Client: The target is a glutaredoxin from Oleidesulfovibrio: MSLQTVAPGDLDARIEQTAQGIVLFHKELCPHCKNMEKVLAKFGAKNPDVELLAVDSEADPAVMEAYGVERVPSLVIVRGGRAVYTRTGLMNPKELTTLYHSV

The starting binder is a nanobody: QVQLQESGGGLVQAGDSLRLSCAASGRRFHVQMMGWFRQAPGKEREFVAASGYKTYVKDSVKGRFTISRNNAKNTVYLQMNSLKPEDTAVYYCVAPRGYIEYDRLREGNFDYWGQGTQVTVSS

Modelled complex:
């Protein structure tokens, strides 16, 4: 799956429609965020049934607090229409795969 | 903001069971994890159990206490079996803003607390 941008105001509804997925919280001018985009691209190529979403943390800061996100990049793992786990920071593709399957 | 409402406490005899409930409410509260702390008279608050993608139970109550969750109702339950006088405490429902791994299940890392429900176990 390729990474799909979601407006912050639409995130709650989009998550409710997602059986399994990952939400990347990111911002402009964020090298670590760009690295995580590349990691997600590799993950999506190997995991076509996983929805990959991105939300701009600066467009609506309240969305970060709602999901327990304090800084970017952060990943929120989605199962059965619910946010179930949040992790901040860089991960390589192997670490992401391990985390995704443990959640 | 988030509100946590406990219920189910009371006075019981040693060996009895109780089931505590806690419902979470609030605009834009995305429950990833809910749990329980307890505070016995004269003691510090201590972690009891939490439910998220994994279940965490304090070793000393493992096998007697079970935590479960109804995601549709944003409600967590603590089933307490084979109660002992040392389980006497105020039980607090807790939730963090995100998720807390097992090595960080400490009082200061939980942002939301209920008012507490008293459990008293007589011998």
């Amino acid at each position: 799956m390729s990474l799909q941008t979601v407006a912050p105001g639409d995130l709650d509804a989009r998550i409710e429609q997602t059986a399994q997925g990952i939400v990347l919280f990111h911002k402009e001018l964020c090298p670590h965020c760009k690295n995580m985009e590349k990691v997600l691209a590799k993950f999506g190529a190997k995991n076509p049934d996983v929805e990959l979403l991105a939300v701009d943390s600066e467009a609506d800061p309240a969305v970060m607090e709602a999901y327990g996100v304090e800084r970017v990049p952060s990943l929120v793992i989605v199962r059965g229409g619910r946010a179930v786990y949040t992790r901040t920071g860089l991960m390589n593709p192997k670490e992401l795969t391990t985390l995704y399957h443990s959640v | 903001q988030v509100q946590l409402q406990e219920s189910g406490g009371g006075l019981v005899q040693a060996g009895d069971s109780l089931r505590l409930s806690c419902a979470a409410s609030g605009r834009r509260f995305h429950v990833q994890m809910m749990g329980w702390f307890r505070q016995a008279p004269g003691k510090e608050r201590e972690f009891v159990a939490a439910s998220g993608y994994k279940t965490y139970v304090k070793d000393s109550v493992k096998g007697r206490f079970t935590i479960s969750r109804n995601n549709a109702k944003n409600t967590v339950y603590l089933q307490m079996n084979s109660l002992k006088p040392e389980d006497t405490a105020v039980y607090y429902c807790v939730a963090p803003r995100g998720y807390i791994e097992y090595d960080r299940l400490r009082e200061g890392n939980f942002d939301y607390w209920g008012q507490g429900t008293q459990v008293t176990v007589s011998s």

Where do they meet?

Consultant: The site spans a target strand, Arg82 to Arg87, and neighboring helices and loops, including Asp12, Ala66, Tyr67 and Val103. The binder's CDR1 reaches the helices and the strand, while CDR2 and CDR3 gather around target Tyr85. Numbering is sequential along each chain, not by an antibody scheme. All structures and changes in binding described here are computed, not measured.

Client: The first trial is Glu101Asp, in CDR3. The binder's glutamate hydrogen-bonds to target Tyr85 and rests against it.

Consultant: The change is predicted to be harmless, with no real gain, so the starting design stays. Aspartate keeps both interactions, suggesting that a shorter acid can do the same job.

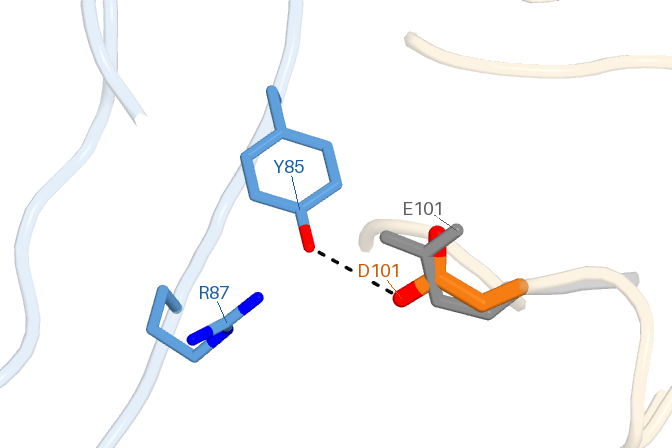
Glu101Asp near target Tyr85 and Arg87, with the old side chain gray, the new one orange and target residues blue. The close-ups each come from a single predicted structure, whose polar contacts are dashed; the description keeps to bonds found in a majority of the models.

Client: What about His30Phe + Arg97Gly? In CDR1, His30 hydrogen-bonds to target Asp12 and Tyr67 and lies against Ala66 and Tyr67. In CDR3, Arg97 only grazes target Glu65, Tyr67 and Gly68.

Consultant: The pair ranks far worse and has no reliable pose. Phenylalanine lacks histidine's hydrogen-bonding nitrogens, and glycine may loosen CDR3; either could be responsible.

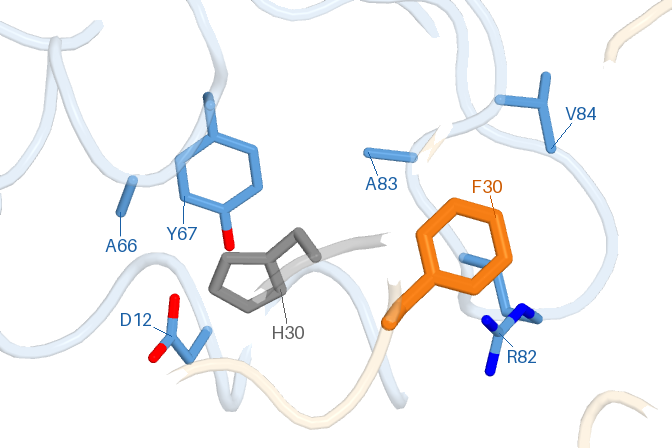
His30Phe, placed on the earlier pose, near target Asp12, Ala66 and Tyr67.

Client: Next is Arg28Ser + Glu101Arg. Arg28, in CDR1, forms a salt bridge with target Asp12 and leans on Val63 and Ala66; Glu101 bonds to Tyr85.

Consultant: Predicted affinity is much lower, and the binder's placement becomes uncertain. Serine cannot form that salt bridge, while arginine at 101 would bring positive charge near target Arg87. Both are plausible costs.

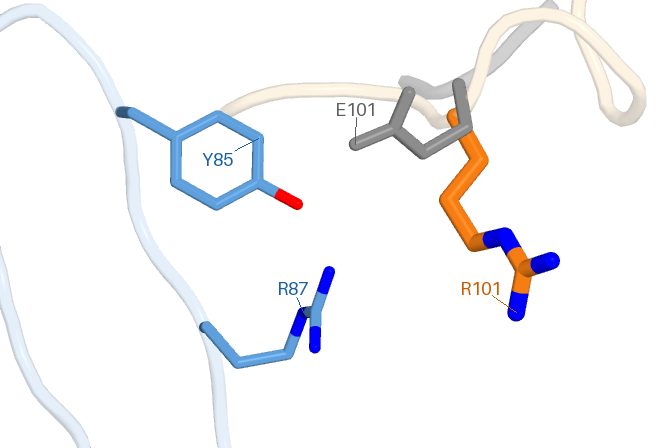
Glu101Arg, placed on the earlier pose, beside target Tyr85 and Arg87.

Client: How does His30Glu fare alone, replacing the histidine bonded to target Asp12 and Tyr67?

Consultant: It is predicted to be very damaging, with no dependable model of the complex. A likely reason is that an acid would repel Asp12, to which histidine can donate a hydrogen bond.

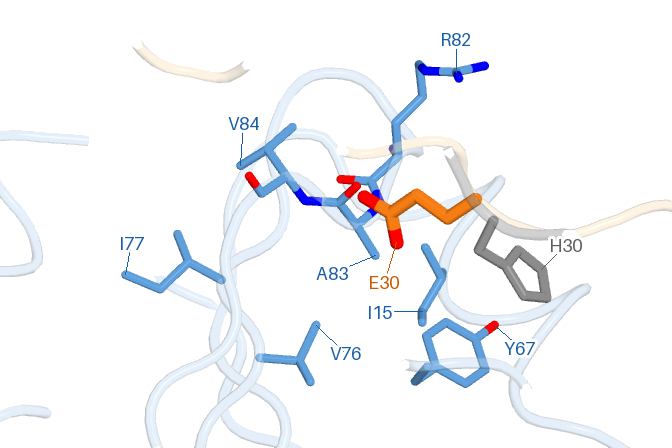
His30Glu, placed on the earlier pose, near target Tyr67, Arg82 and Val84.

Client: Then comes Tyr53Ser + Arg97Thr. Tyr53, in CDR2, sits against target Tyr85, Ser102 and Val103, while Arg97 skims the area around Glu65.

Consultant: This ranks far below the best design so far, and no trustworthy pose emerges. Serine would leave most of the ring's space empty, though the loss of arginine may matter too.

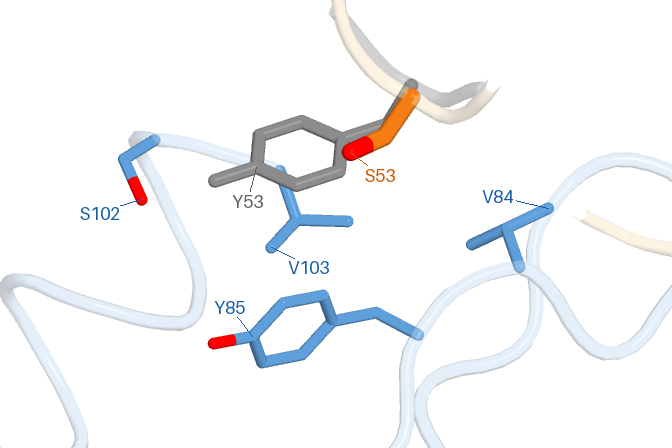
Tyr53Ser, placed on the earlier pose, facing target Tyr85, Ser102 and Val103.

Client: And Tyr53Leu + Glu101Met? Both original residues touch target Tyr85.

Consultant: Together they are predicted to be very harmful, leaving the binding arrangement unclear. Leucine lacks a flat ring, and methionine is a poor hydrogen-bond partner, so hydrophobicity alone may not satisfy this patch.

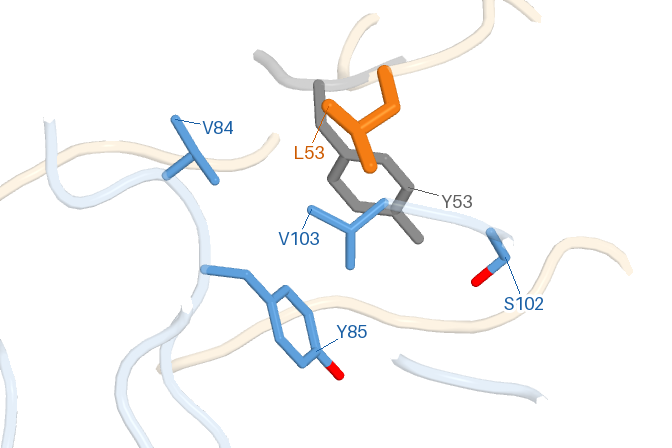
Tyr53Leu with target Val84, Tyr85, Ser102 and Val103.

Client: Arg97Val + Glu101Trp replaces the arginine near target Glu65 and the acid bonded to Tyr85. What happens?

Consultant: Predicted affinity falls steeply, and the pose cannot be trusted. Tryptophan may crowd the space beside Tyr85, but CDR3 also loses both charges, so the cause stays open.

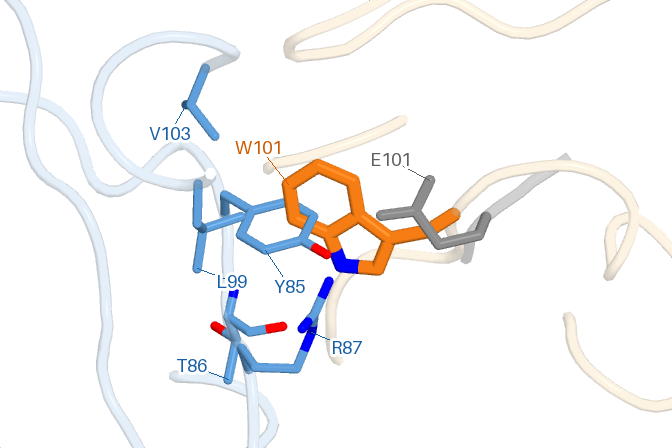
Glu101Trp, placed on the earlier pose, near target Tyr85, Arg87 and Val103.

Client: What of Tyr99Phe? This CDR3 tyrosine also rests on target Tyr85.

Consultant: It is predicted to be helpful and is carried forward in the best design so far. Phenylalanine keeps the Tyr85 contact, while binder Tyr53 loses touch with target Ser102. The contacts do not explain the gain; perhaps the hydroxyl was shielded from water without a partner.

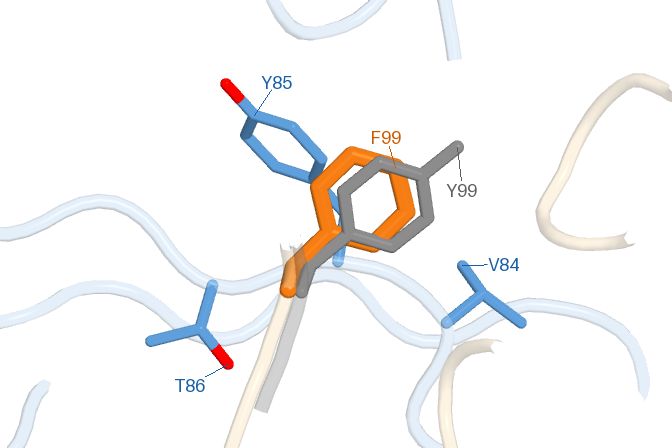
Tyr99Phe beside target Val84, Tyr85 and Thr86.

Client: On that design, the next change is Gln32Arg, in CDR1. Gln32 hydrogen-bonds to the backbone of target Tyr67 and Thr86, also bonds to Thr86's side chain, and lies along Val84 and Tyr85.

Consultant: The variant ranks far worse, without a credible pose. Glutamine's amide both donates and accepts hydrogen bonds. Arginine's side chain only donates, and is probably too long for this spot.

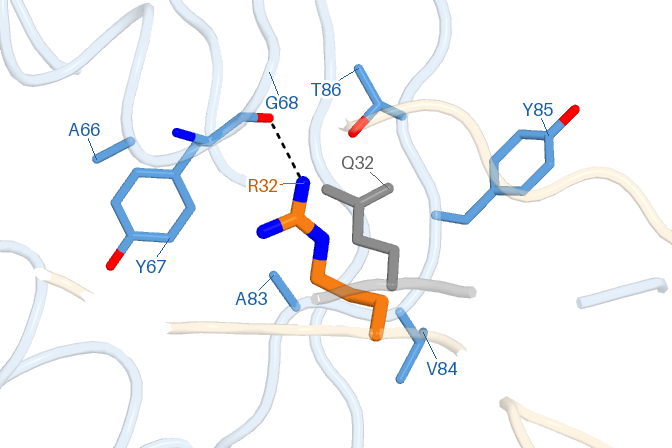
Gln32Arg among target Tyr67, Val84, Tyr85 and Thr86.

Client: How about Tyr53Leu + Arg97Ile? Tyr53 now touches target Tyr85 and Val103, and Arg97 now forms a salt bridge with Glu65.

Consultant: A large drop in affinity is predicted, and the placement is unreliable. Leucine at 53 has now fared poorly with different partners, which casts suspicion on it, but isoleucine also gives up that salt bridge.

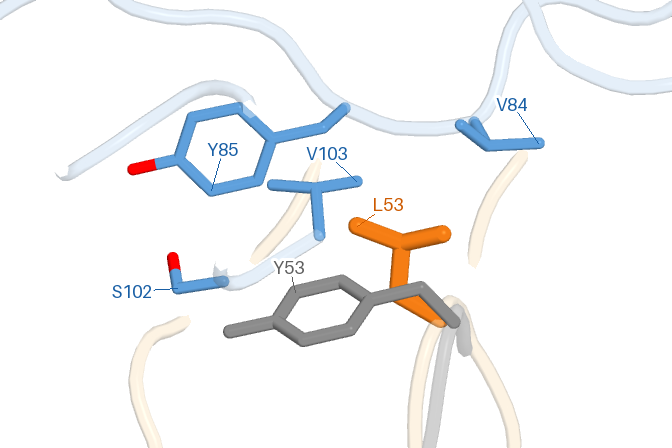
Tyr53Leu, placed on the earlier pose, opposite target Tyr85 and Val103.

Client: Next is Gln32Asn + Glu101Gln. Gln32 links target Tyr67 and Thr86, and Glu101 now has a salt bridge with Arg87 besides its bond to Tyr85.

Consultant: The combination is predicted to be highly damaging, with no convincing pose. Conservative as the changes look, asparagine may fall short of glutamine's partners, and a neutral amide at 101 cannot form a salt bridge.

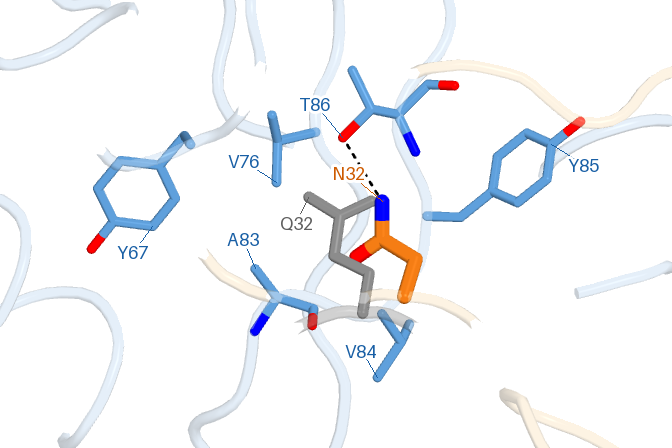
Gln32Asn near target Tyr67, Val84, Tyr85 and Thr86.

Client: And Gln32Leu + Glu101Asn, at the same contacts with target Tyr67, Thr86, Tyr85 and Arg87?

Consultant: This also ranks far worse, and the complex is not reliably modelled. Leucine's side chain cannot hydrogen-bond and asparagine has no charge, so both positions probably lose polar interactions.

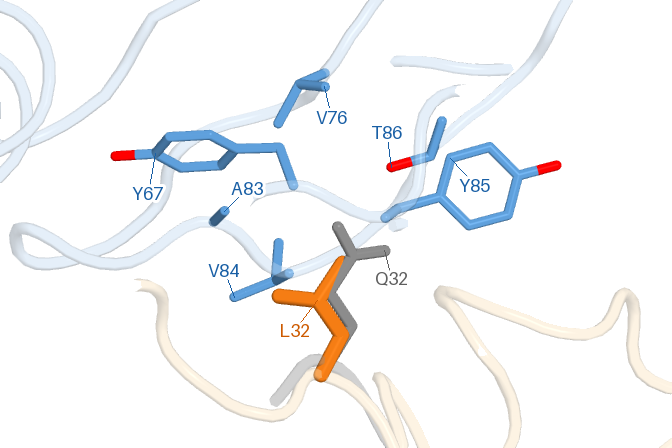
Gln32Leu, placed on the earlier pose, near target Tyr67, Val84 and Thr86.

Client: What about Tyr53Arg + Glu101Phe? That replaces the ring against target Tyr85 and Val103, and the acid paired with Arg87.

Consultant: Predicted affinity is far lower, with the pose again in doubt. The pair puts a charge on a largely nonpolar patch and a nonpolar ring beside a charge, and either mismatch could account for it.

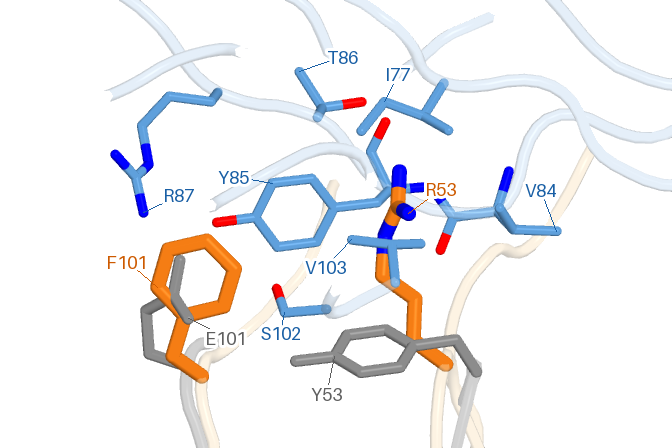
Tyr53Arg + Glu101Phe, placed on the earlier pose, around target Tyr85, Arg87 and Val103.

Client: Tyr53His changes only the residue against target Tyr85 and Val103. How does it rank?

Consultant: It ranks far worse. Histidine still touches both residues, although binder Glu101 no longer rests against Tyr85. I infer that a smaller, more polar ring covers this patch poorly: keeping a contact need not preserve its quality.

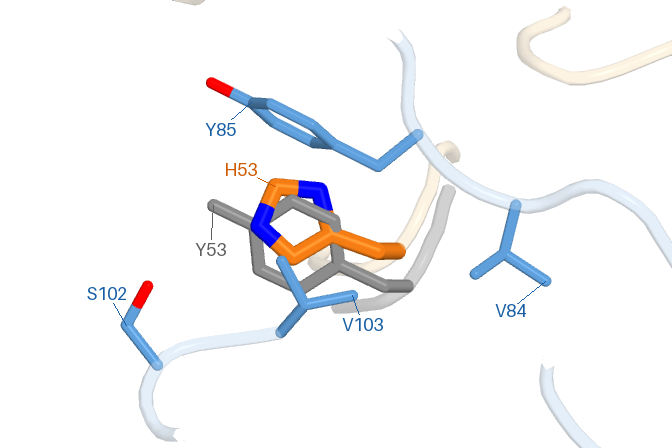
Tyr53His facing target Tyr85, Ser102 and Val103.

Client: Then there is Phe29Tyr + Tyr53Phe. Phe29, in CDR1, just brushes target Glu65 and Ala66; Tyr53 lies on Tyr85 and Val103.

Consultant: The pair is predicted to be advantageous, and both changes join Tyr99Phe in the best design so far. Tyr29 only skims Ala66, and Phe53 keeps the tyrosine's contacts. Elsewhere, binder Arg28 settles against target Asp12, and Gln32 gains a hydrogen bond to Tyr85's backbone. A less polar ring at 53 may suit the patch, but neither change can be credited alone.

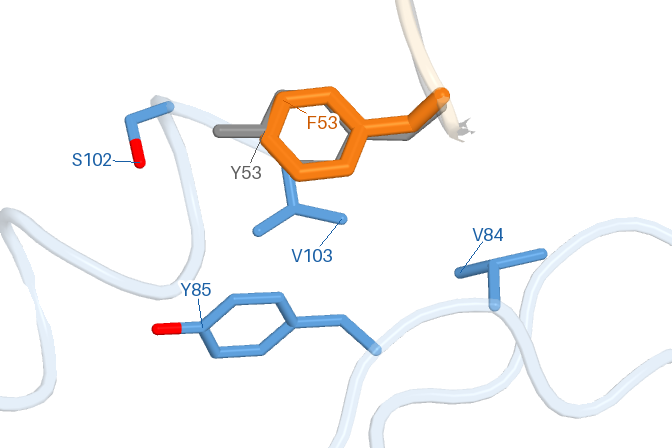
Tyr53Phe against target Val84, Tyr85 and Val103.

Client: What does Arg28Tyr + His30Met do? Arg28 now hydrogen-bonds to the backbone of target Pro8, alongside its Asp12 salt bridge and contacts with Val63 and Ala66. His30 bonds to Asp12 and Tyr67.

Consultant: It is predicted to be severely harmful, and no firm pose results. Both of Asp12's partners are replaced at once, which probably undoes the polar anchoring at that end.

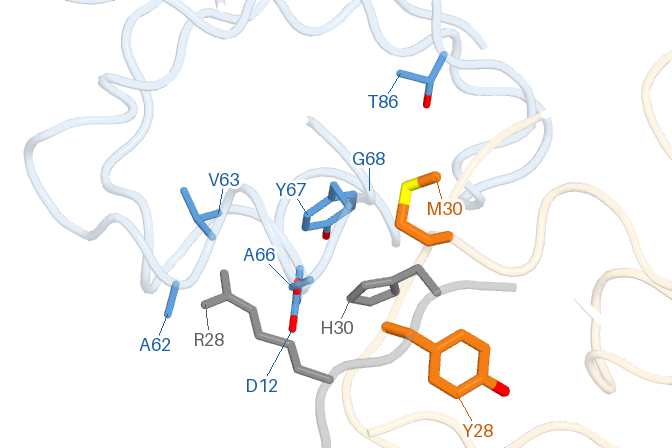
Arg28Tyr + His30Met near target Asp12, Val63, Ala66 and Tyr67.

Client: And Gln32Leu alone? The glutamine now bonds to the backbone of target Tyr67, Tyr85 and Thr86, plus Thr86's side chain, and touches Ala83, Val84 and Tyr85.

Consultant: Predicted affinity is lower, so Gln32 stays. Leucine keeps the packing but none of the hydrogen bonds, which likely explains the drop. Binder Glu101 regains a salt bridge with target Arg87, while Arg28 packs less closely with Asp12. The loss is milder than with Gln32Leu + Glu101Asn, hinting that the acid matters, though the parent designs differ.

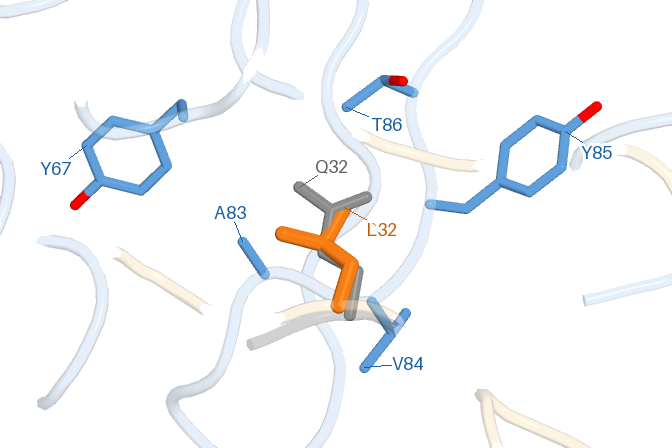
Gln32Leu beside target Tyr67, Ala83, Val84, Tyr85 and Thr86.

Client: Which design comes out best overall?

Consultant: The one carrying Phe29Tyr + Tyr53Phe + Tyr99Phe, which ranks far better than the start and has a confidently predicted interface: QVQLQESGGGLVQAGDSLRLSCAASGRRYHVQMMGWFRQAPGKEREFVAASGFKTYVKDSVKGRFTISRNNAKNTVYLQMNSLKPEDTAVYYCVAPRGFIEYDRLREGNFDYWGQGTQVTVSS

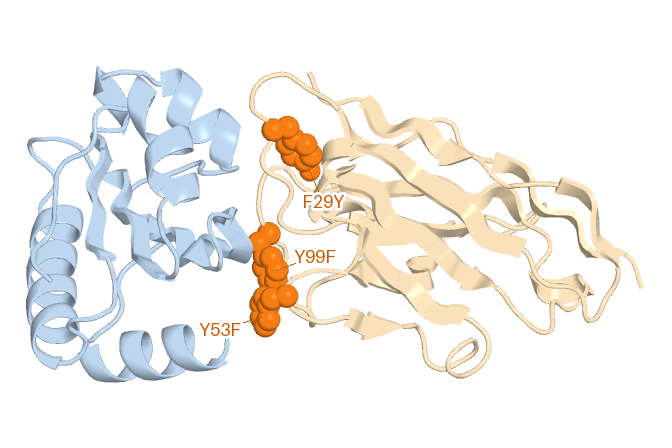
The final complex, with the target pale blue, the binder pale orange and side chains that differ from the start as orange spheres.

Client: So what does this target want from a binder?

Consultant: The predictions favor polar anchors in CDR1 and nonpolar rings around target Tyr85. The anchors are binder Arg28 and His30 at target Asp12, with His30 also bonding to Tyr67, and Gln32, whose amide reaches the target backbone. For the rings, they favor phenylalanine at binder 99 and at 53, the latter seen only together with Tyr29.

At binder 101, either glutamate or aspartate can bond to Tyr85. Arg97 ends up paired with target Glu70 and seems worth keeping, although it, like Arg28, is never changed alone.

The clearest things to avoid are glutamate at 30, arginine or leucine at 32, and histidine at 53. Nonaromatic residues at 53 and nonacidic ones at 101 also rank poorly, but only in paired changes, so those warnings are less certain.